Designing a minibinder against endo-1,4-beta-xylanase Z

Target sequence: MSLVIRKWNPLLAASLGLLVVVGSACGQRAMAQSPEAPAAESERAENNARPARPARRGGFGGPVELGPDDKQHYPDPASDILEVRDDIPHGKLEMIEYESKTVGTVRKMNVYTPPGYSTDEKYPVLYLLHGIGGDETEWNRFAKPNVMLDNLIADGKAVPMIIVMPNGRAQKNDRAEGNVYQAAPAFARFEADLLEDVIPTIESRYSVNTDREQRAIAGLSMGGGQSLNFGLTHLDTFAWVGGFSSAPNTKPVEELMPNPEQAKKQLKLLWLSCGNKDGLLRISQQVERYMKENDVPHLWNVDSNGHDGTHWRNSLYHFVQLVFQDDTAKPSEPETEAEE

Starting binder sequence: GKRKFVFVVEEDEDDPEILIVHIPEVDPDDDPLDTAFKYSSFGTGVRVFIFVVDVDDDNNVKVRLIGTNSDDDEEIEQIEQIVRVIAKFIVKNQ

A model of the two together, with the target as the first chain:
Amino acid sequence: MSLVIRKWNPLLAASLGLLVVVGSACGQRAMAQSPEAPAAESERAENNARPARPARRGGFGGPVELGPDDKQHYPDPASDILEVRDDIPHGKLEMIEYESKTVGTVRKMNVYTPPGYSTDEKYPVLYLLHGIGGDETEWNRFAKPNVMLDNLIADGKAVPMIIVMPNGRAQKNDRAEGNVYQAAPAFARFEADLLEDVIPTIESRYSVNTDREQRAIAGLSMGGGQSLNFGLTHLDTFAWVGGFSSAPNTKPVEELMPNPEQAKKQLKLLWLSCGNKDGLLRISQQVERYMKENDVPHLWNVDSNGHDGTHWRNSLYHFVQLVFQDDTAKPSEPETEAEE
Amino acid sequence: GKRKFVFVVEEDEDDPEILIVHIPEVDPDDDPLDTAFKYSSFGTGVRVFIFVVDVDDDNNVKVRLIGTNSDDDEEIEQIEQIVRVIAKFIVKNQ
Repeated sequence: MSLVIRKWNPLLAASLGLLVVVGSACGQRAMAQSPEAPAAESERAENNARPARPARRGGFGGPVELGPDDKQHYPDPASDILEVRDDIPHGKLEMIEYESKTVGTVRKMNVYTPPGYSTDEKYPVLYLLHGIGGDETEWNRFAKPNVMLDNLIADGKAVPMIIVMPNGRAQKNDRAEGNVYQAAPAFARFEADLLEDVIPTIESRYSVNTDREQRAIAGLSMGGGQSLNFGLTHLDTFAWVGGFSSAPNTKPVEELMPNPEQAKKQLKLLWLSCGNKDGLLRISQQVERYMKENDVPHLWNVDSNGHDGTHWRNSLYHFVQLVFQDDTAKPSEPETEAEE
Repeated sequence: GKRKFVFVVEEDEDDPEILIVHIPEVDPDDDPLDTAFKYSSFGTGVRVFIFVVDVDDDNNVKVRLIGTNSDDDEEIEQIEQIVRVIAKFIVKNQ
């Protein structure tokens, strides 16, 4: 059900029942001191303020506008990608603690190490970021990255890597409680926590290759915005960047990439994805258009999902097969569809 | 009648004095934030306000803000009272 109304002052406003009475009653405007003359005005003014967005299918508000390249270039994964396989080696998923100088507290992050992890090798690292309502465990809810990676590595489809799933809500209370959108500044502050606390902790505790070409960042929703913001403005640190259903915290394109010619030299992969039923699609479309207009190599995938775990799981599935490879990015190439 | 509602309230993108109030069908197993993400225009510059409404056995309405991109406490309170009025009307007439 959807209603179009005008704001009113609750100290002077009548109840909704009084609004209906005023709409039916003759003449007395004292009861209509609330802005409820607009109840009738809302109906007649619907051309300007109407729910021009009656279709709430899979999205955040208005209709999804699709261009010719806003289509599925990467096929949906097989239905068994999260099935535990007993006949293969398994990695390890562990929750660890670290001291955050940025936040001033002990914080948690969930760390996957690949099958056969040994301090005799140095591994690439993916930093994988959650959304506004999530925490260090959100990715496991719908993607089970440990199971996905164990299977892909066993099939020779992904490079053995460490995956770090930190908490992107860099504030003292980092739980998703109350009005979660009040934590938006903490999602921005996470930049410092990531660079100054999370990455140094991981590189000191695990056998990590610290080269920029061995460090990837990706995320969903607010974590998608974080990944674009932090990844594209720190290309001396990250070479592989993925944004899945990127949220409103995504910076304007001129701030994300003020020097596209320099970014072309530094980027190994830029993955952008969003569902065509996701009301946030416009944000990813704006980033994709900027990359296309500046000839920045990127991958673009618009599937039929909404703002949901299926889209994010599918995006991760493709992203982890592409990262840390020698030659990964061909925009709009359908080869992965033909081979899967 | 229904005992739980999710309200997704958006300001109109051309006139912030106009509200678009969405009251989606709620799956009792769904997280209210996941429901709100399906029905909100976050990232368009539009102010969005997300409330859960619980109705007790005496038909009293309890309204709780669960998300907004507004930092204006007076605006939040104004929208909450509007939601409360609409919710009471729905409960009385269901």

The target is endo-1,4-beta-xylanase Z from the PVC group, possibly a single domain of it, and the binder has 94 residues. The site takes in the target's N-terminal stretch and a surface made largely of loops, around I132, Y181 and H307. Nobody has measured binding here, so every structure and effect below is a computed prediction. Each mutant is compared with the parent, meaning the best design up to that point, and all substitutions are in the binder.

Mutant 1. The substitutions are K to Q at position 38, in helix 1, and I to V at position 50, in strand 3. The starting binder has no reliable placement, so the old contacts are unknown. The pair makes predicted binding stronger, and this becomes the parent. Q38 rests against target H307 and V50 against target Y181. Losing a charge or trimming a side chain may improve the fit, but the two effects can't be separated.

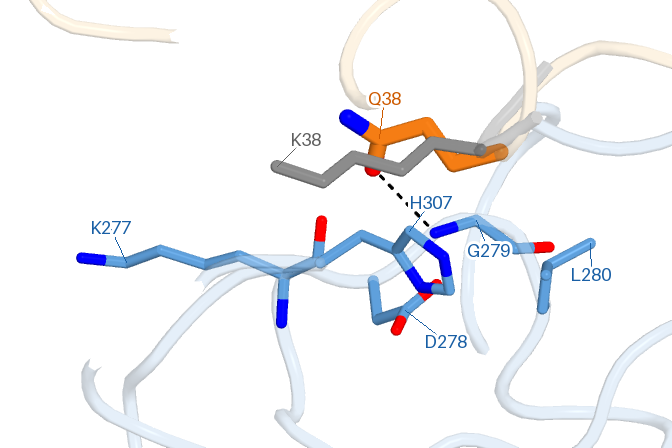
K to Q at position 38 near target L280 and H307, with the old binder overlaid on the new pose, the old side chain gray, the new one orange and target residues blue. In every panel, a dashed line is a polar contact in that particular model; a bond that most other predictions lack is treated as absent in the text.

Mutant 2. Q to K at position 38 comes with G to S at position 67, in strand 4. Q38 touches target H307, while G67 grazes target N179 and Y181. The prediction: probably a worse binder. It has no dependable pose, which may reflect lysine's length or charge beside target H307, though the serine could contribute.

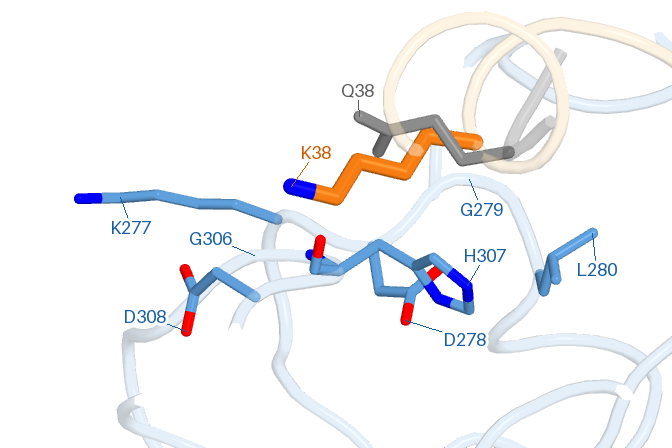
Q to K at position 38, overlaid on the parent's pose near target K277 and H307.

Mutant 3. Helix 2 takes I to Y at position 79 and I to V at position 90, where the isoleucines contact target K7 and M1, respectively. Changing this part of the interface is predicted to disfavor binding. The placement becomes uncertain. Tyrosine may be too bulky at one spot, or valine too short at the other.

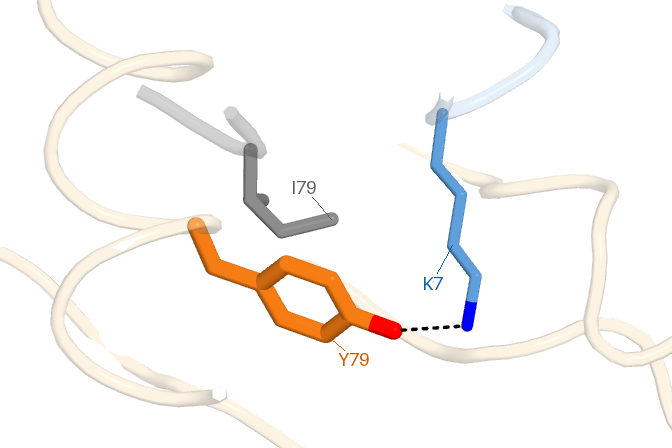
I to Y at position 79, beside target K7.

Mutant 4. This pairs D to W at position 14, in a loop, with I to L at position 82, in helix 2. D14 has no consistent partner, and I82 lies against target W8. Here's what the pair does: it lowers predicted affinity sharply. No trustworthy pose remains. Leucine's different branching could spoil the fit against the target's indole, or a large aromatic could upset the binder's acidic loop.

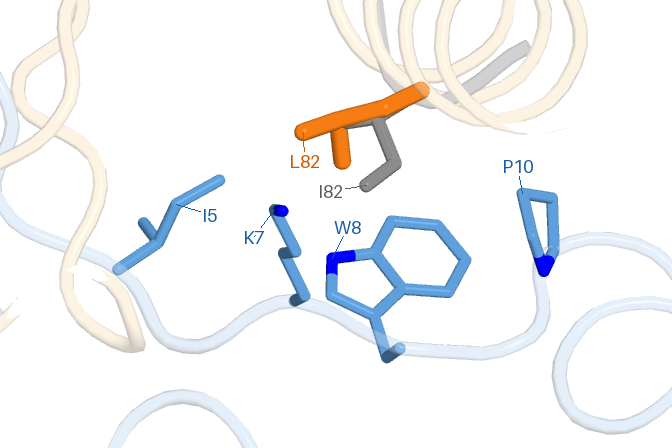
I to L at position 82, overlaid on the parent's pose near target I5 and W8.

Mutant 5. Next are I to R at position 23, in strand 2, and I to Y at position 90. Both isoleucines touch target M1, and I23 also forms a backbone hydrogen bond with it. These substitutions make modelled binding weaker, with no clear docking position. The methionine plausibly prefers compact aliphatic neighbors to a charge or a large ring.

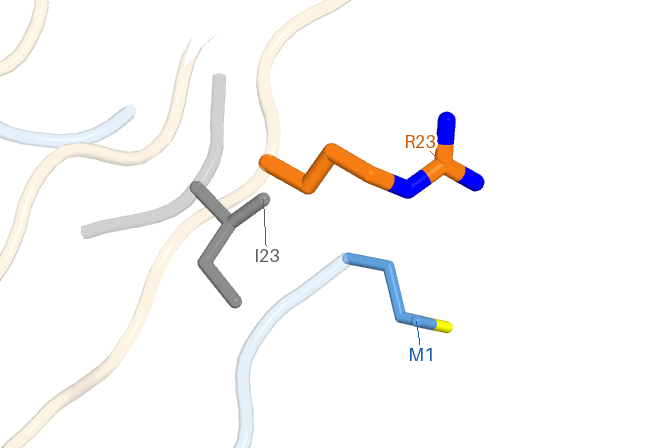
I to R at position 23, beside target M1.

Mutant 6. E to D at position 17, in a loop, accompanies Q to K at position 38. E17 bonds backbone to backbone with target K7, and Q38 meets target H307. The computed verdict is probably a poorer binder. The pose is again unreliable with lysine at 38, which adds to the suspicion against it, although aspartate could also alter the loop's shape.

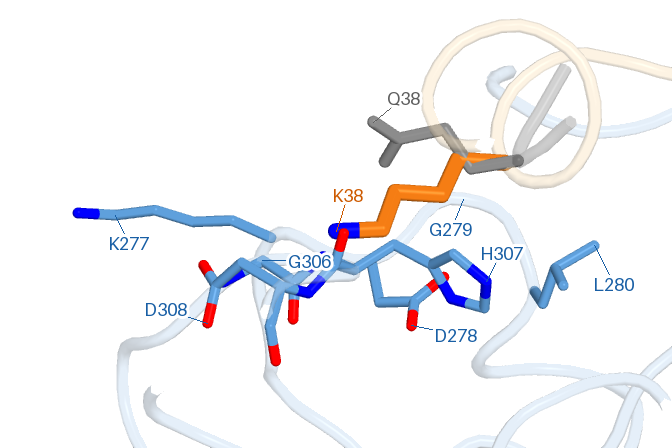
Q to K at position 38, superposed on the parent's pose near target G279 and H307.

Mutant 7. Here we have D to T at position 34, in helix 1, and T to V at position 68, in strand 4. D34 sits against target W312, and the T68 backbone bonds to target N179. These interface changes are expected to disfavor binding. New contacts can't be assigned. Threonine removes a carboxylate and branches close to the helix backbone, while valine removes a hydroxyl, and either might matter.

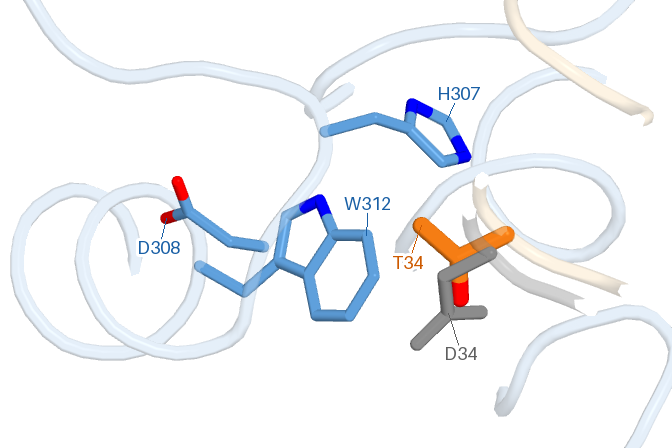
D to T at position 34, overlaid on the parent's pose near target H307 and W312.

Mutant 8. F to L at position 37, in helix 1, joins S to V at position 40, in the following loop. F37 nestles among target I132, Y181, M222, A247, P248 and L280, whereas S40 only brushes target Y181 and L280. The effect is lower predicted affinity and an unsettled pose. My suspect is leucine, which probably can't fill that hydrophobic pocket as the ring does, but it isn't tested alone.

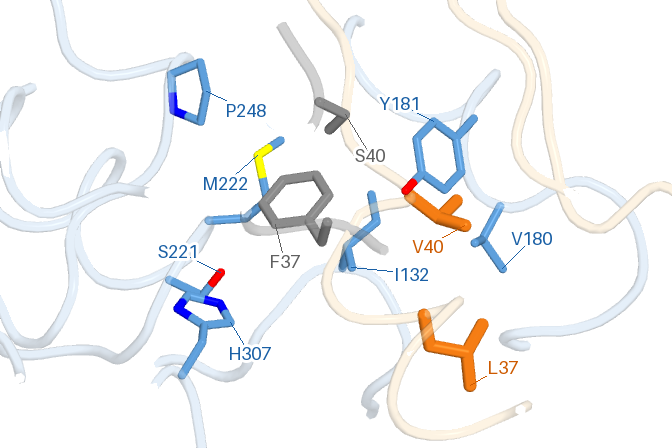
F to L at position 37 and S to V at position 40, overlaid on the parent's pose near target I132, Y181 and M222.

Mutant 9. Helix 1 receives L to V at position 33 and Q to Y at position 38. The old residues touch target V180 and H307, respectively. Together the substitutions weaken computed binding, and the binder finds no convincing seat. Valine has less reach and suits helices less well than leucine, and tyrosine may crowd the target histidine.

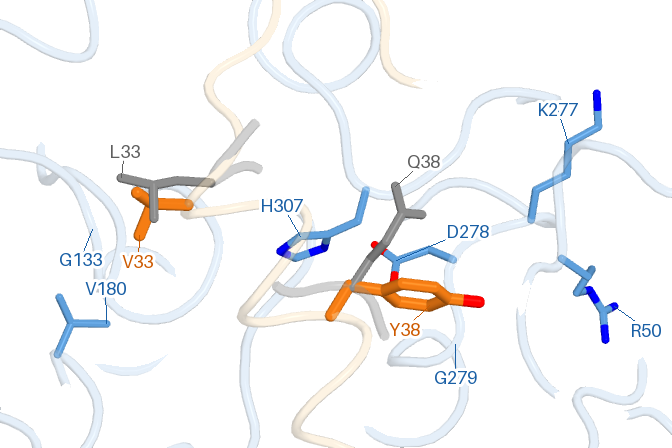
Q to Y at position 38 and L to V at position 33, with target V180 and H307.

Mutant 10. Q to H at position 38 is combined with Y to L at position 39, also in helix 1. Q38 contacts target H307, and Y39 lies on target G61. Predicted result: probably a worse binder. With no firm pose, I can only guess that histidine is a poor stand-in for the flexible amide, or that leucine loses the ring's flat contact.

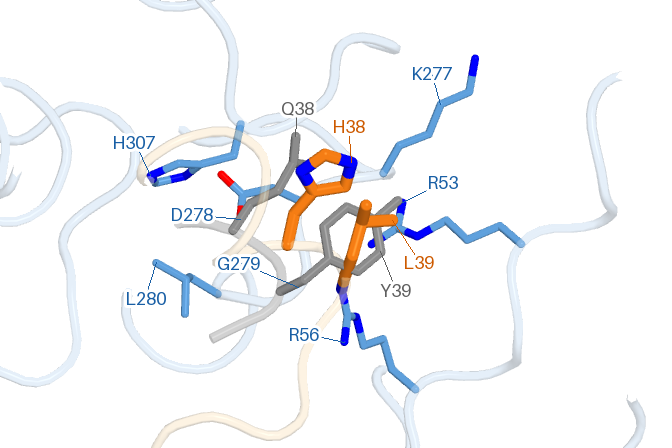
Q to H at position 38 and Y to L at position 39, with target R53, R56 and H307.

Mutant 11. This one has A to D at position 36, in helix 1, and F to L at position 89, in helix 2. A36 scarcely reaches target Y181, and F89 has no lasting target contact. The pair is predicted to work against binding, and the placement is lost. The contacts don't explain this, though damage to the binder's own packing is possible.

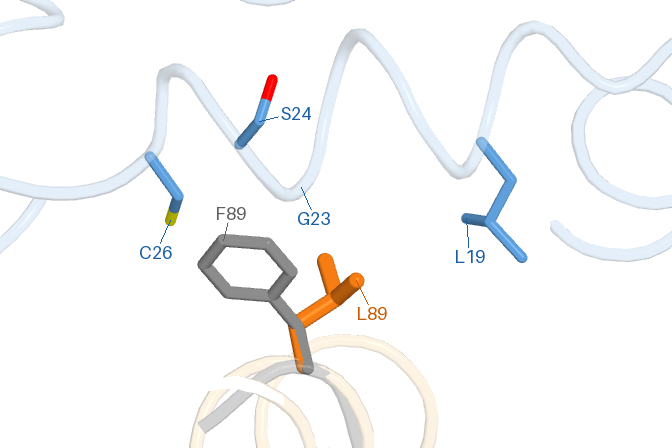
F to L at position 89, overlaid on the parent's pose with target L19, G23, S24 and C26.

Mutant 12. Two loop substitutions come together, D to W at position 14 and F to A at position 42. D14 has no regular partner, while F42 leans on target Y181 and A184. Here's what that does: it lowers modelled affinity. The docking is uncertain. Cutting the ring back to a methyl likely sacrifices hydrophobic contact, but the tryptophan, also present in mutant 4, may share the blame.

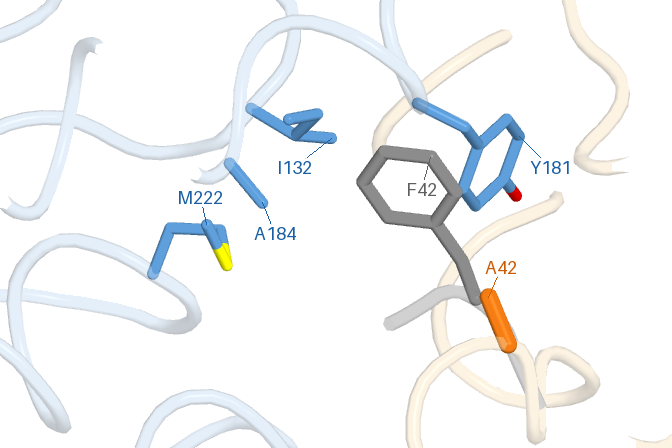
F to A at position 42, near target Y181, A184 and M222.

Mutant 13. D to I at position 14 is paired with Q to K at position 38. Of the old residues, only Q38 has a steady partner, target H307. The combination makes predicted binding weaker and leaves no credible pose. Restoring lysine has now lost with three different companions, which suggests that glutamine matters without proving it.

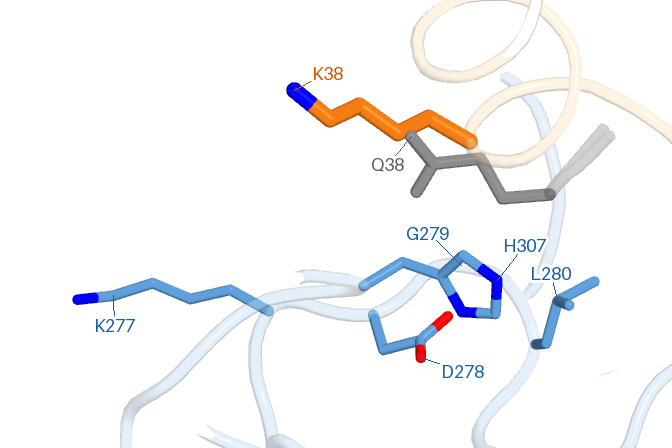
Q to K at position 38, near target K277, L280 and H307.

Mutant 14. D to N at position 31, in the loop before helix 1, comes with G to S at position 67. D31 has no consistent contact, and G67 skims target N179 and Y181. The prediction: probably a much better binder, and it becomes the parent. N31 touches target G133 and hydrogen bonds to its backbone and to target E138, while S67 bonds to the backbone of target G178 and V180. The pose shifts, giving binder D15 a salt bridge with target R6 and the backbones of binder D29 and D30 hydrogen bonds to target R141. Binder F37 loses target L280, and binder T68 loses its bond to target N179. The neutral amide probably relieves repulsion near target E138, and serine supplies a hydroxyl. Neither earns sole credit, but serine's presence here points further toward lysine as the trouble in mutant 2.

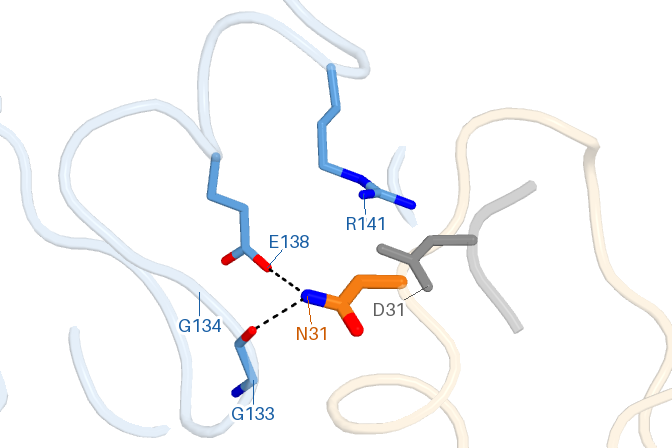
D to N at position 31, near target G133, E138 and R141.

Mutant 15. The substitutions are D to I at position 12, in a loop, and D to L at position 34. D12 lightly touches target R56. In this parent, D34 contacts target G131 and W312 and hydrogen bonds to the backbone of target I132 and G133, despite the like charge of target E138 nearby. The changes are predicted to disfavor binding strongly, and no reliable pose survives. Leucine can't make those side-chain hydrogen bonds, which likely outweighs any relief of repulsion, though position 12 may contribute.

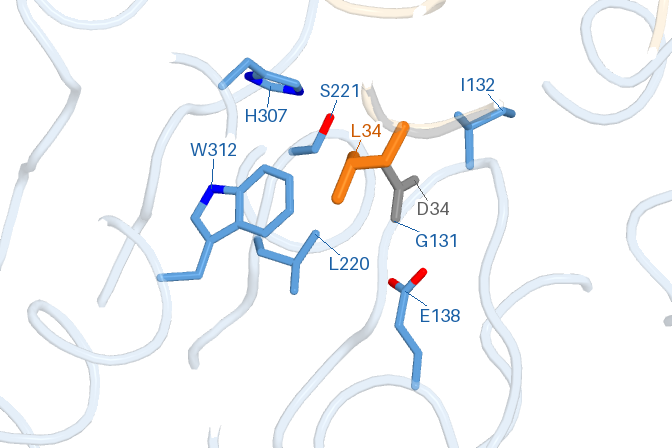
D to L at position 34, overlaid on the parent's pose near target G131, I132, E138 and W312.

Mutant 16. T to V at position 35, in helix 1, accompanies S to V at position 40. T35 grazes target H307, and S40 now rests on target Y181. Here's what the two valines do: they raise predicted affinity, and both are kept. Each retains its predecessor's partner. Binder L33 gains packing and a backbone hydrogen bond with target Y181, while binder V48 loses that tyrosine and binder N31 no longer nestles against target G133. A more hydrophobic surround may suit the tyrosine, although either valine could be responsible. Valine at 40 also appears in mutant 8, on a different parent, so the loss of F37 looks the likelier problem there.

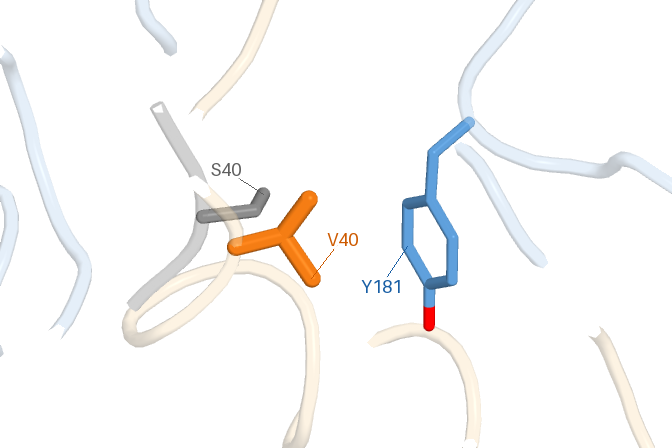
S to V at position 40, beside target Y181.

The best design overall is mutant 16, predicted to bind far better than the start. It carries the new residues N31, V35, Q38, V40, V50 and S67.

Final sequence: GKRKFVFVVEEDEDDPEILIVHIPEVDPDDNPLDVAFQYVSFGTGVRVFVFVVDVDDDNNVKVRLISTNSDDDEEIEQIEQIVRVIAKFIVKNQ

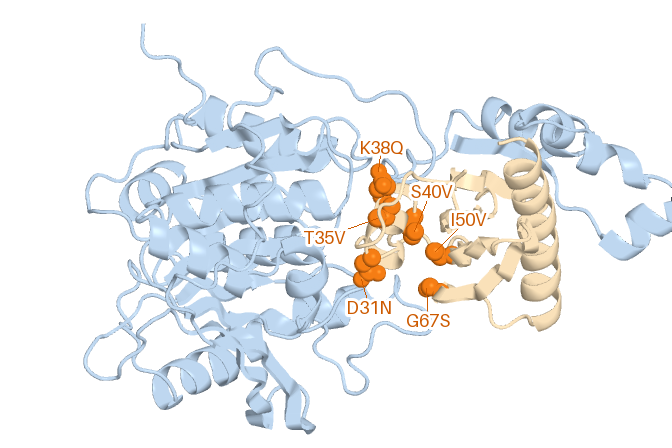
The whole final complex, with the target pale blue, the binder pale orange and side chains that differ from the start as orange spheres.

So what does this target want? Around binder helix 1, the predictions favor aromatic rings at 37 and 42 against the hydrophobic patch containing target M222 and P248, with aliphatic L33, V40 and V50 gathered around target Y181. Beside those they favor well-placed polar groups: a neutral amide at 31 near target E138, aspartate at 34 and serine at 67 for bonds to the target backbone, and glutamine at 38, which ends up touching target H307 and bonding to the backbone of target G279.

At the target's N-terminus, the modelled interface pairs binder E17, L19, V21 and I23 backbone to backbone with target K7, I5, L3 and M1. Binder I82, I86 and I90 cover target W8, L3 and M1, and acidic binder residues at 11, 13, 15 and 75 form salt bridges with the target's K7 and its arginines at 6, 53 and 56.

The predictions argue against lysine or rings at 38, smaller side chains at 33, 37 or 42, removing the carboxylate at 34, and replacing the isoleucines at 23, 79, 82 or 90. Every substitution comes in a pair, so treat each single-position preference as an inference.